Design review of a minibinder for the RimO TRAM domain

The target is the TRAM domain of the ribosomal protein uS12 methylthiotransferase RimO from Chloroflexus aurantiacus.

Target sequence: QRWVGRTIKVLIEGNGTADDGSALSIGRSFRDAPEIDGQVFVWGNYPAGTMIPVQVTQATAYDLWGEALS

Starting binder sequence: QPIMNEREVRAALPNLLVYINYAIDNPNPLPRSLDNLFKYLDAIEANSGELRVEPASLRRFQDAIRAVKGSDRKDLKAPLEVLREAAREVASQ

The two are predicted to dock like this:
Amino acid sequence: QRWVGRTIKVLIEGNGTADDGSALSIGRSFRDAPEIDGQVFVWGNYPAGTMIPVQVTQATAYDLWGEALS
Amino acid sequence: QPIMNEREVRAALPNLLVYINYAIDNPNPLPRSLDNLFKYLDAIEANSGELRVEPASLRRFQDAIRAVKGSDRKDLKAPLEVLREAAREVASQ
Repeated sequence: QRWVGRTIKVLIEGNGTADDGSALSIGRSFRDAPEIDGQVFVWGNYPAGTMIPVQVTQATAYDLWGEALS
Repeated sequence: QPIMNEREVRAALPNLLVYINYAIDNPNPLPRSLDNLFKYLDAIEANSGELRVEPASLRRFQDAIRAVKGSDRKDLKAPLEVLREAAREVASQ
């Protein structure tokens, strides 16, 4: 998928949990992936309202998954 | 509804479970997250026949999806808990 490996800016809007209990942050792409209509799931807990760089690790039908860059 | 093969349906299950867990855990969920949950339910229900799983497990999963879709959006916790277990069951096979 063309987004995997790319770094995008993600606006964090809330938090969730993967089914194994791992913490997730839920956000949306800001400017970098306008055609992605779904959410970006980011491993870890980040405060709502923050803008963070995320390296995309997986793309699915509607959503992206990624890891925050430090 | 998108057309999805078996691999694509399976790949959507982790995402579905995130939306399910979010909706169970948040009494005032983001409207966009609920909209995306139901978008996933529509797509997966339309393609669930592609799953290569035990027929009883598939039937429970399909029934649980229909129960959530037939529920009031303000009263989703119980049907989502049933759906979560059915989704885990098919994902494990």

All structures and binding outcomes here come from computation rather than experiment.

The first design makes the mutation Y19V in helix 1 of the starting binder, our initial baseline, and is predicted to bind more weakly. Binder Tyr19 lies against target Gln39, Phe41 and Asp63 and hydrogen bonds to Asp63. The much shorter valine may be unable to replace these contacts, but the mutant complex is too uncertain to show what it does.

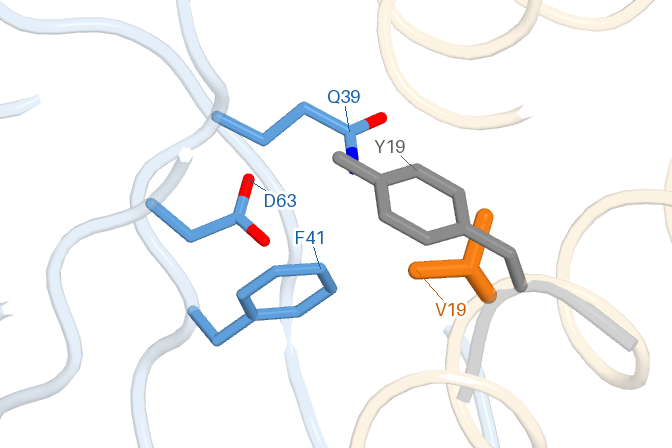
Y19V near target Gln39, Phe41 and Asp63, with the old side chain in gray, the new one in orange and target residues in blue. Only one of the repeated predictions is pictured each time, with dashes for its possible hydrogen bonds; the text follows the consensus of the predictions, so the two can differ.

With R88V in helix 4, computed binding goes down. Binder Arg88 forms a salt bridge with Asp19 in a target loop, and valine has neither the charge nor the length to do so. Losing that pair is the likely cost, although the mutant cannot be placed reliably on the target.

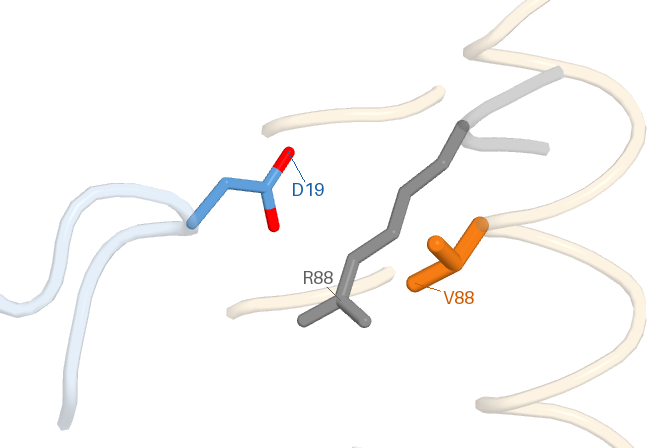
R88V beside target Asp19.

The Y19F design underperforms in silico. Phenylalanine keeps the ring of binder Tyr19 but lacks the hydroxyl that can hydrogen bond to target Asp63. This suggests that the hydroxyl matters in the starting binder, though there is no dependable model of the mutant complex to confirm it.

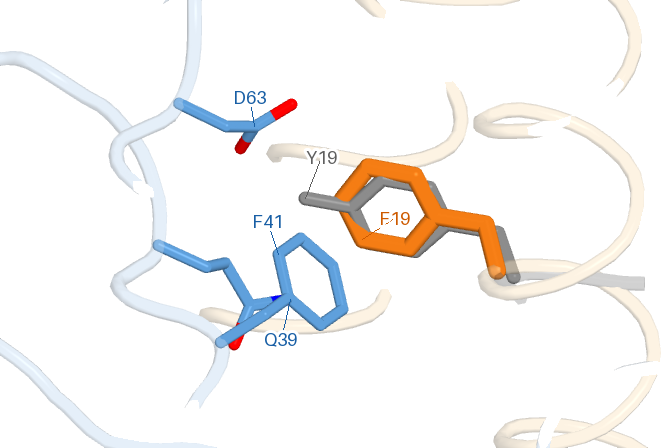
Y19F with target Gln39, Phe41 and Asp63.

N15S, in helix 1, leaves computed binding about the same. Binder Asn15 rests against target Phe41, Thr60 and Trp65 and hydrogen bonds to Thr60, Asp63 and Trp65; serine keeps only the bond to Trp65. Binder Pro14 gains contact with that tryptophan, while binder Lys39 leaves target Tyr62. The asparagine's network thus seems to bring little net benefit. The baseline stays as it is.

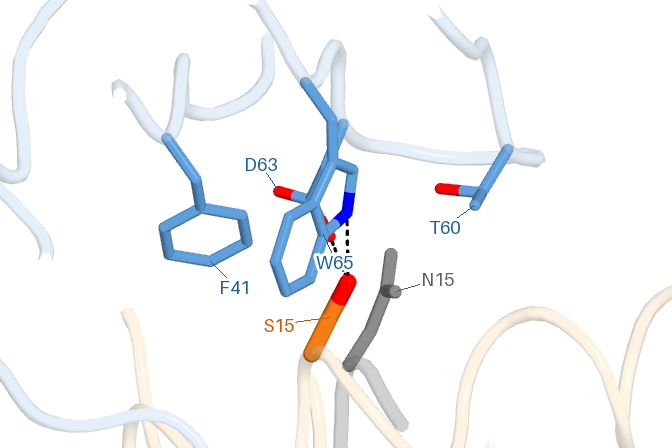
N15S among target Phe41, Thr60, Asp63 and Trp65.

The modelled interface deteriorates sharply with N36D in helix 2. Binder Asn36 only grazes target Gly38 and Gln39, and the mutant has no trustworthy bound arrangement. A plausible cause is repulsion, since the mutation adds a negative charge near a part of the target that includes Asp37.

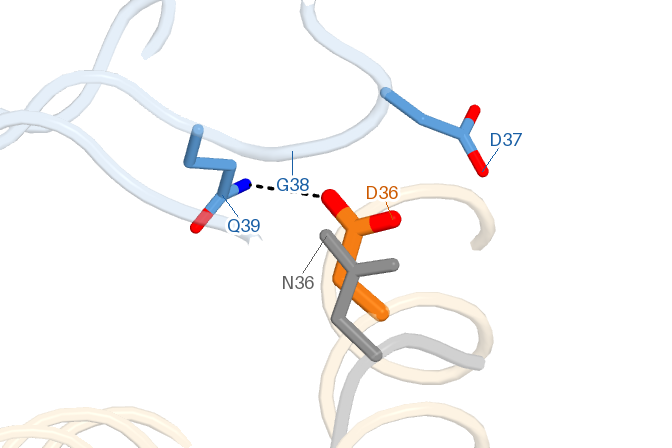
N36D next to target Asp37, Gly38 and Gln39.

N26Q, in the loop after helix 1, outperforms in silico and becomes the baseline. Binder Asn26 has no consistent partner, and the longer glutamine just brushes the target's Asn15. Elsewhere, binder Val18 meets target Ala18, binder Arg32 leans on target Gly38, and binder Asn36 hydrogen bonds to the backbone of target Tyr62. The binder's own Asn15 loses target Phe41 and Thr60. The gain may come from this reseating more than from the glutamine's own contact.

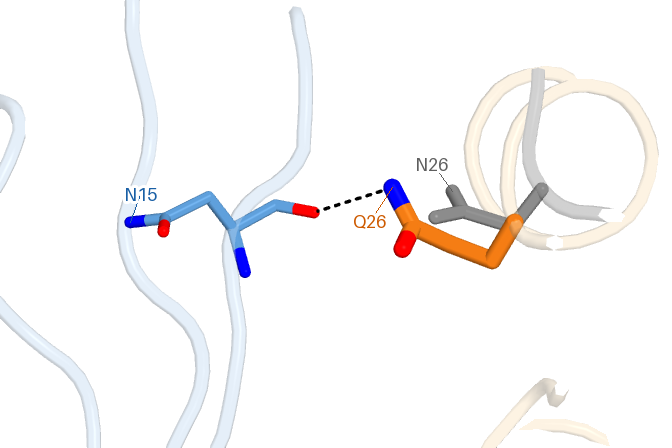
N26Q near the target's Asn15.

On the N26Q baseline, Y19R is predicted to bind far more weakly. Here binder Tyr19 sits against target Phe41 and hydrogen bonds to Asp63. Arginine could in principle pair with that aspartate, but no reliable complex emerges, so the contacts cannot explain the size of the loss.

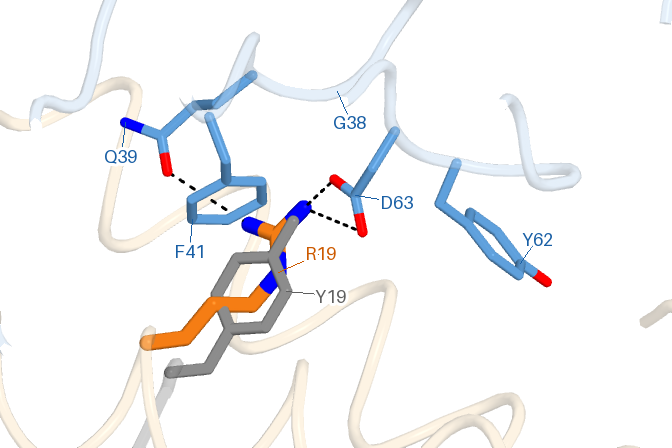
Y19R with target Gly38, Gln39, Phe41, Tyr62 and Asp63.

Computed binding goes up with N15G, which joins N26Q in the baseline. Binder Asn15 by now rests only on target Trp65, and glycine makes just faint contact with Phe41, Asp63 and Trp65. Binder Pro2, Pro14 and Tyr19 gain contacts with target Tyr62, Trp65 and Ile26, respectively. Binder Tyr19 gives up its hydrogen bond to target Asp63, and the contacts recently gained by binder Val18 and Arg32 disappear. Glycine usually destabilizes a helix, but removing the side chain may let its neighbours settle closer to the target's strands.

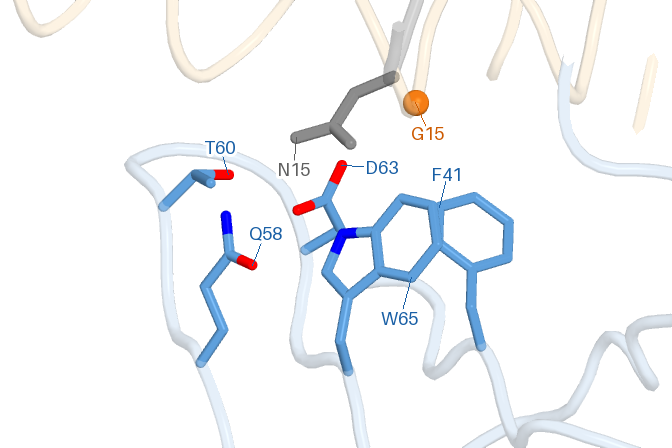
N15G facing target Phe41, Gln58, Thr60, Asp63 and Trp65.

Y19F, made alongside Gly15 and Gln26, is predicted to bind more weakly. Binder Tyr19 now touches target Ile26, Gln39 and Phe41 and hydrogen bonds to Gln39. Phenylalanine loses that bond and the Ile26 contact, and binder Val18 parts from target Trp65. These losses apparently outweigh a new contact between binder Tyr40 and target Asp63.

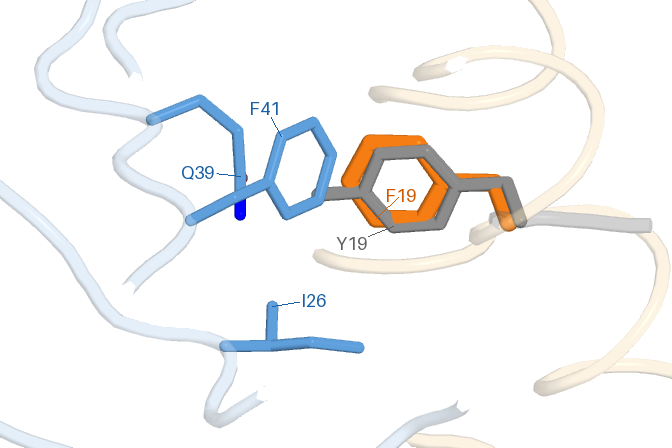
Y19F beside target Ile26, Gln39 and Phe41.

The Y19I design performs about level with the baseline in silico and is not carried forward. Like phenylalanine, isoleucine keeps contact with target Gln39 and Phe41 while losing Ile26 and the hydrogen bond. Here, however, binder Val18 stays on target Trp65 and binder Lys39 gains a salt bridge to target Asp37, which may account for the difference.

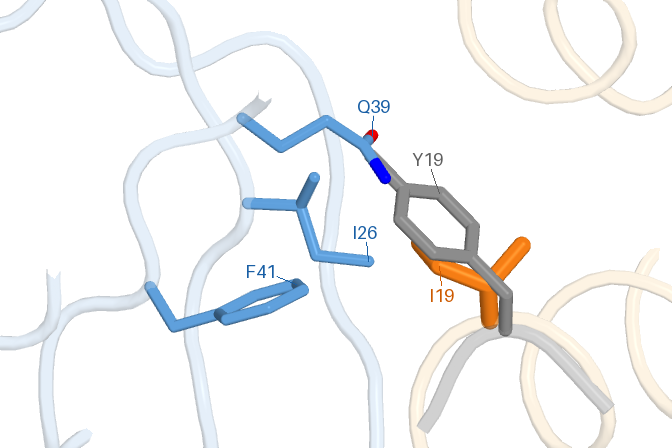
Y19I beside target Ile26, Gln39 and Phe41.

With P14V in helix 1, computed binding goes down steeply. Both proline and valine contact target Trp65, but binder Val18 loses its hold on that ring, while binder Lys39 pairs with target Asp37. These modest shifts do not explain so large a drop. Proline's rigid backbone may help set the shape of this part of the helix.

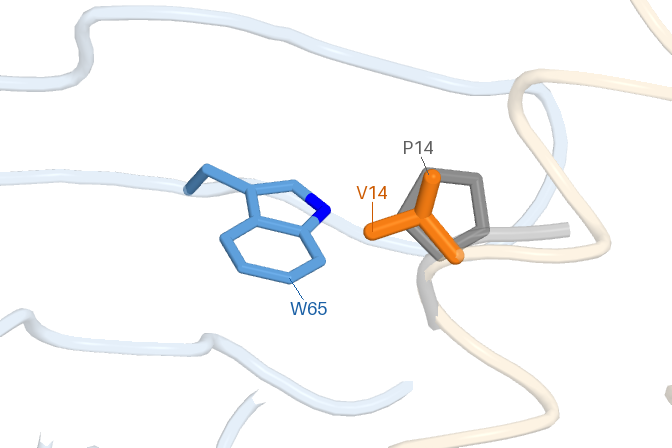
P14V against target Trp65.

R88K underperforms in silico. Binder Arg88 lies against target Asp19 and forms a salt bridge with it, whereas lysine hardly reaches it. Again binder Lys39 gains target Asp37 and binder Val18 loses target Trp65. Positive charge alone appears insufficient, and arginine's longer reach and broad guanidinium group probably matter.

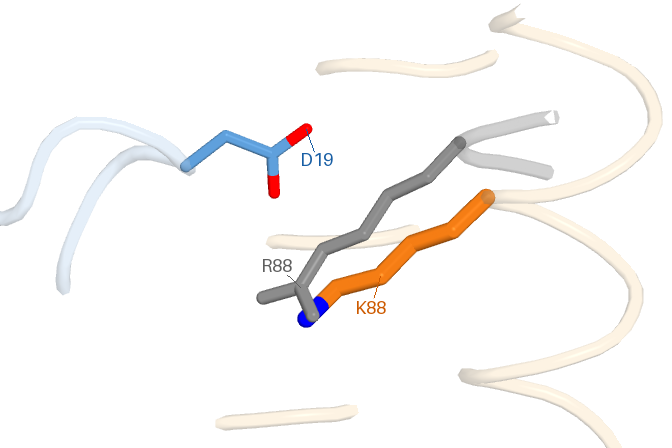
R88K beside target Asp19.

Y40W, in helix 2, makes the modelled interface deteriorate. Binder Tyr40 rests on target Tyr62 and hydrogen bonds to Asp63; the bulkier tryptophan keeps only the Tyr62 contact. The missing bond is a likely cost, as is the separation of binder Val18 from target Trp65. The salt bridge from binder Lys39 to target Asp37 appears here too, without rescuing the design.

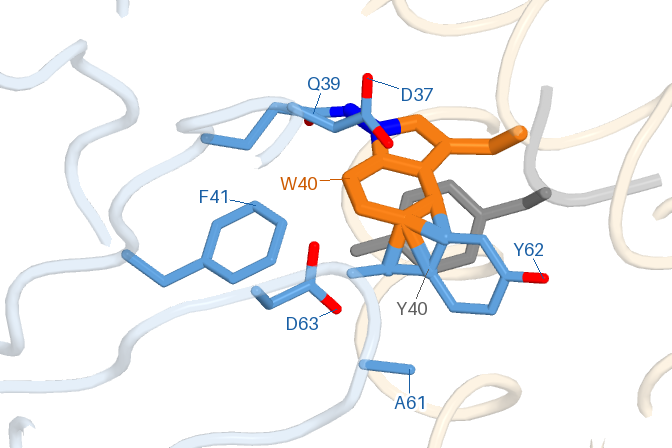
Y40W among target Asp37, Gln39, Phe41, Ala61, Tyr62 and Asp63.

The V18A design, altered in helix 1, is predicted to bind more weakly. Binder Val18 fills a hydrophobic patch made by target Leu24, Ile26, Phe41 and Trp65, of which alanine reaches only Phe41. Binder Tyr22 and Tyr40 pick up contacts with target Gly14 and Asp63, respectively, but these seem a poor exchange for the lost nonpolar burial.

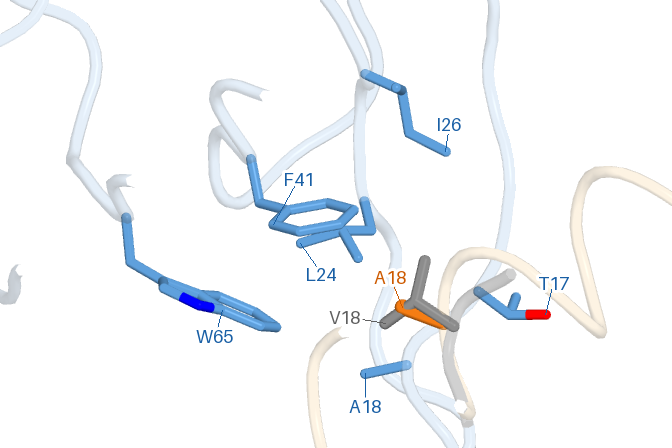
V18A with target Thr17, Ala18, Leu24, Ile26, Phe41 and Trp65.

The modelled interface improves with S33L in helix 2, and the baseline now carries N15G, N26Q and S33L. Binder Ser33, which hydrogen bonds to target Gln39 in the starting complex, has no lasting partner by this stage. Leucine reaches target Glu13 and Ile26. No other contacts change, so the gain probably comes from covering Ile26 with a larger, nonpolar side chain.

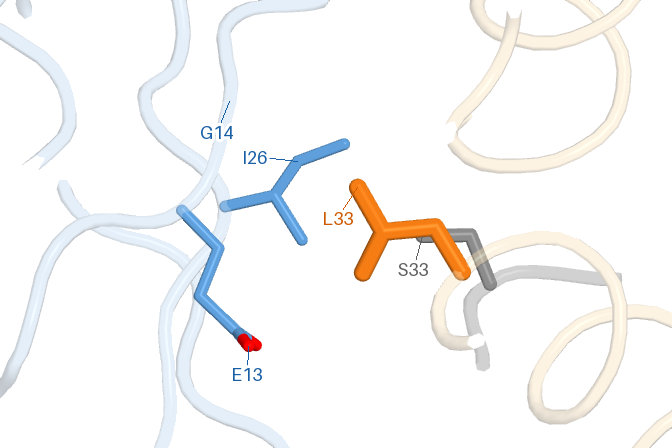
S33L near target Glu13, Gly14 and Ile26.

L33V sends computed binding down. Where binder Leu33 lies against target Glu13 and Ile26, valine only skims Glu13 and Gln39. Binder Met4, Ala11 and Val18 also lose target Tyr62, Thr60 and Ile26, respectively, although binder Tyr19 gains hydrogen bonds to target Asp63 and the Gln39 backbone. Valine seems too short for this site, and its beta branching suits a helix less well.

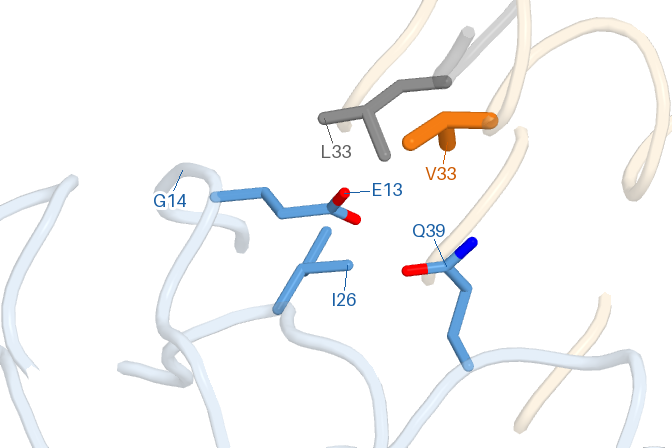
L33V near target Glu13, Gly14, Ile26 and Gln39.

On the Leu33 baseline, Y19F leaves predicted binding essentially unchanged and is not kept. The hydrogen bond from binder Tyr19 to target Gln39 goes, as does the contact of binder Asn36 with Gln39. This time, though, the ring holds on to target Ile26 as well as Phe41 and also touches Gln39, which may be why the hydroxyl is dispensable here.

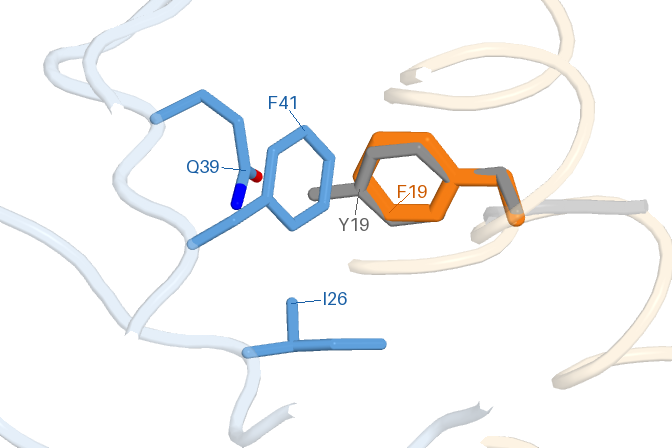
Y19F with target Ile26, Gln39 and Phe41.

Y19R, on the same baseline, is predicted to bind more tightly and is adopted. Binder Tyr19's contacts with target Ile26, Phe41 and Gln39 give way to a salt bridge from arginine to target Asp63. Binder Leu30 also meets target Glu13. In exchange, binder Ala11 and Val18 lose target Thr60 and Ile26, respectively, and binder Tyr40 loses its hydrogen bond to Asp63. The same mutation fares far worse before N15G and S33L are present. One or both may position arginine to form the bridge, but no design separates their roles.

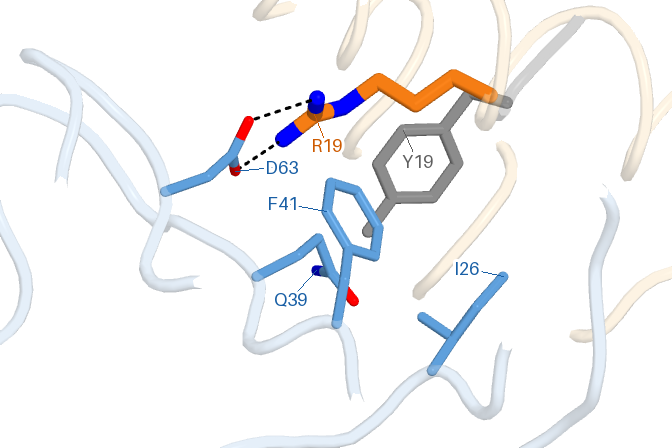
Y19R with target Ile26, Gln39, Phe41 and Asp63.

Against the Arg19 baseline, L33F underperforms in silico. Phenylalanine keeps leucine's contact with target Ile26 and adds Gln39, but binder Leu30 comes away from target Glu13. The larger, stiffer ring may fit less well and displace the neighbouring binder loop.

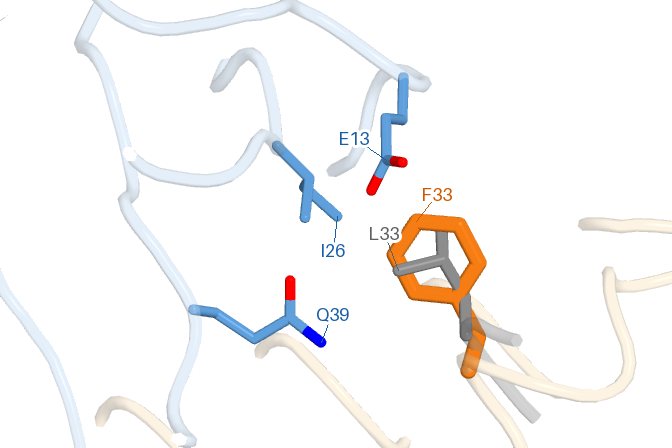
L33F near target Glu13, Ile26 and Gln39.

The best design overall combines N15G, Y19R, N26Q and S33L. It is predicted to bind far more tightly than the starting binder, and its interface is modelled with confidence.

Final binder sequence: QPIMNEREVRAALPGLLVRINYAIDQPNPLPRLLDNLFKYLDAIEANSGELRVEPASLRRFQDAIRAVKGSDRKDLKAPLEVLREAAREVASQ

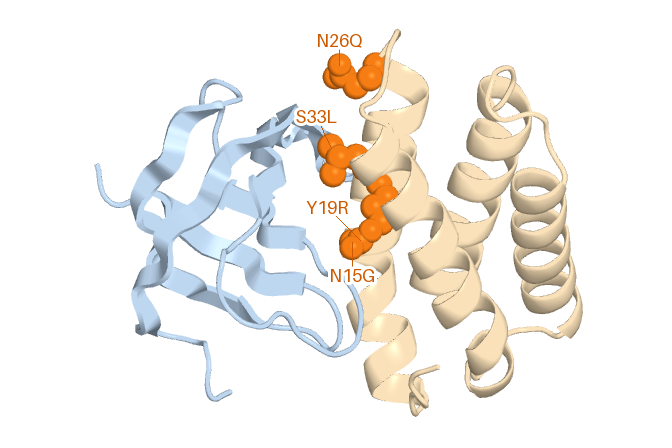
The whole final complex, with the target in pale blue, the binder in pale orange and the side chains that differ from the start as orange spheres.

The predictions favor a binder that covers the hydrophobic strand surface of target Leu24, Ile26, Phe41 and Trp65 with side chains of closely matched size. Binder Val18 is central, lying on Leu24, Phe41 and Trp65, while binder Pro14 adds to the cover of Trp65 and binder Tyr22 and Leu33 cover Ile26. Position 15 does best as glycine, and position 33 prefers leucine to serine, valine or phenylalanine. Target Tyr62 offers a further surface, met by binder Pro2, Met4, Tyr40 and Ala43; of these only position 40 is tested, and it prefers tyrosine to tryptophan. Glutamine at binder position 26 helps, probably indirectly.

Around this core, the models favor arginines facing the target's acidic residues: binder Arg88 with target Asp19, binder Arg19 with target Asp63, and the untested binder Arg32 with target Glu13. Position 19 depends strongly on its surroundings, and the predicted benefit of arginine there is seen only with binder Gly15 and Leu33 in place, so mutations at this site are worth revisiting whenever nearby residues change. On the binder, the predictions argue against shrinking Val18 or replacing Arg88, even with lysine, and strongly against valine in place of Pro14 or aspartate in place of Asn36.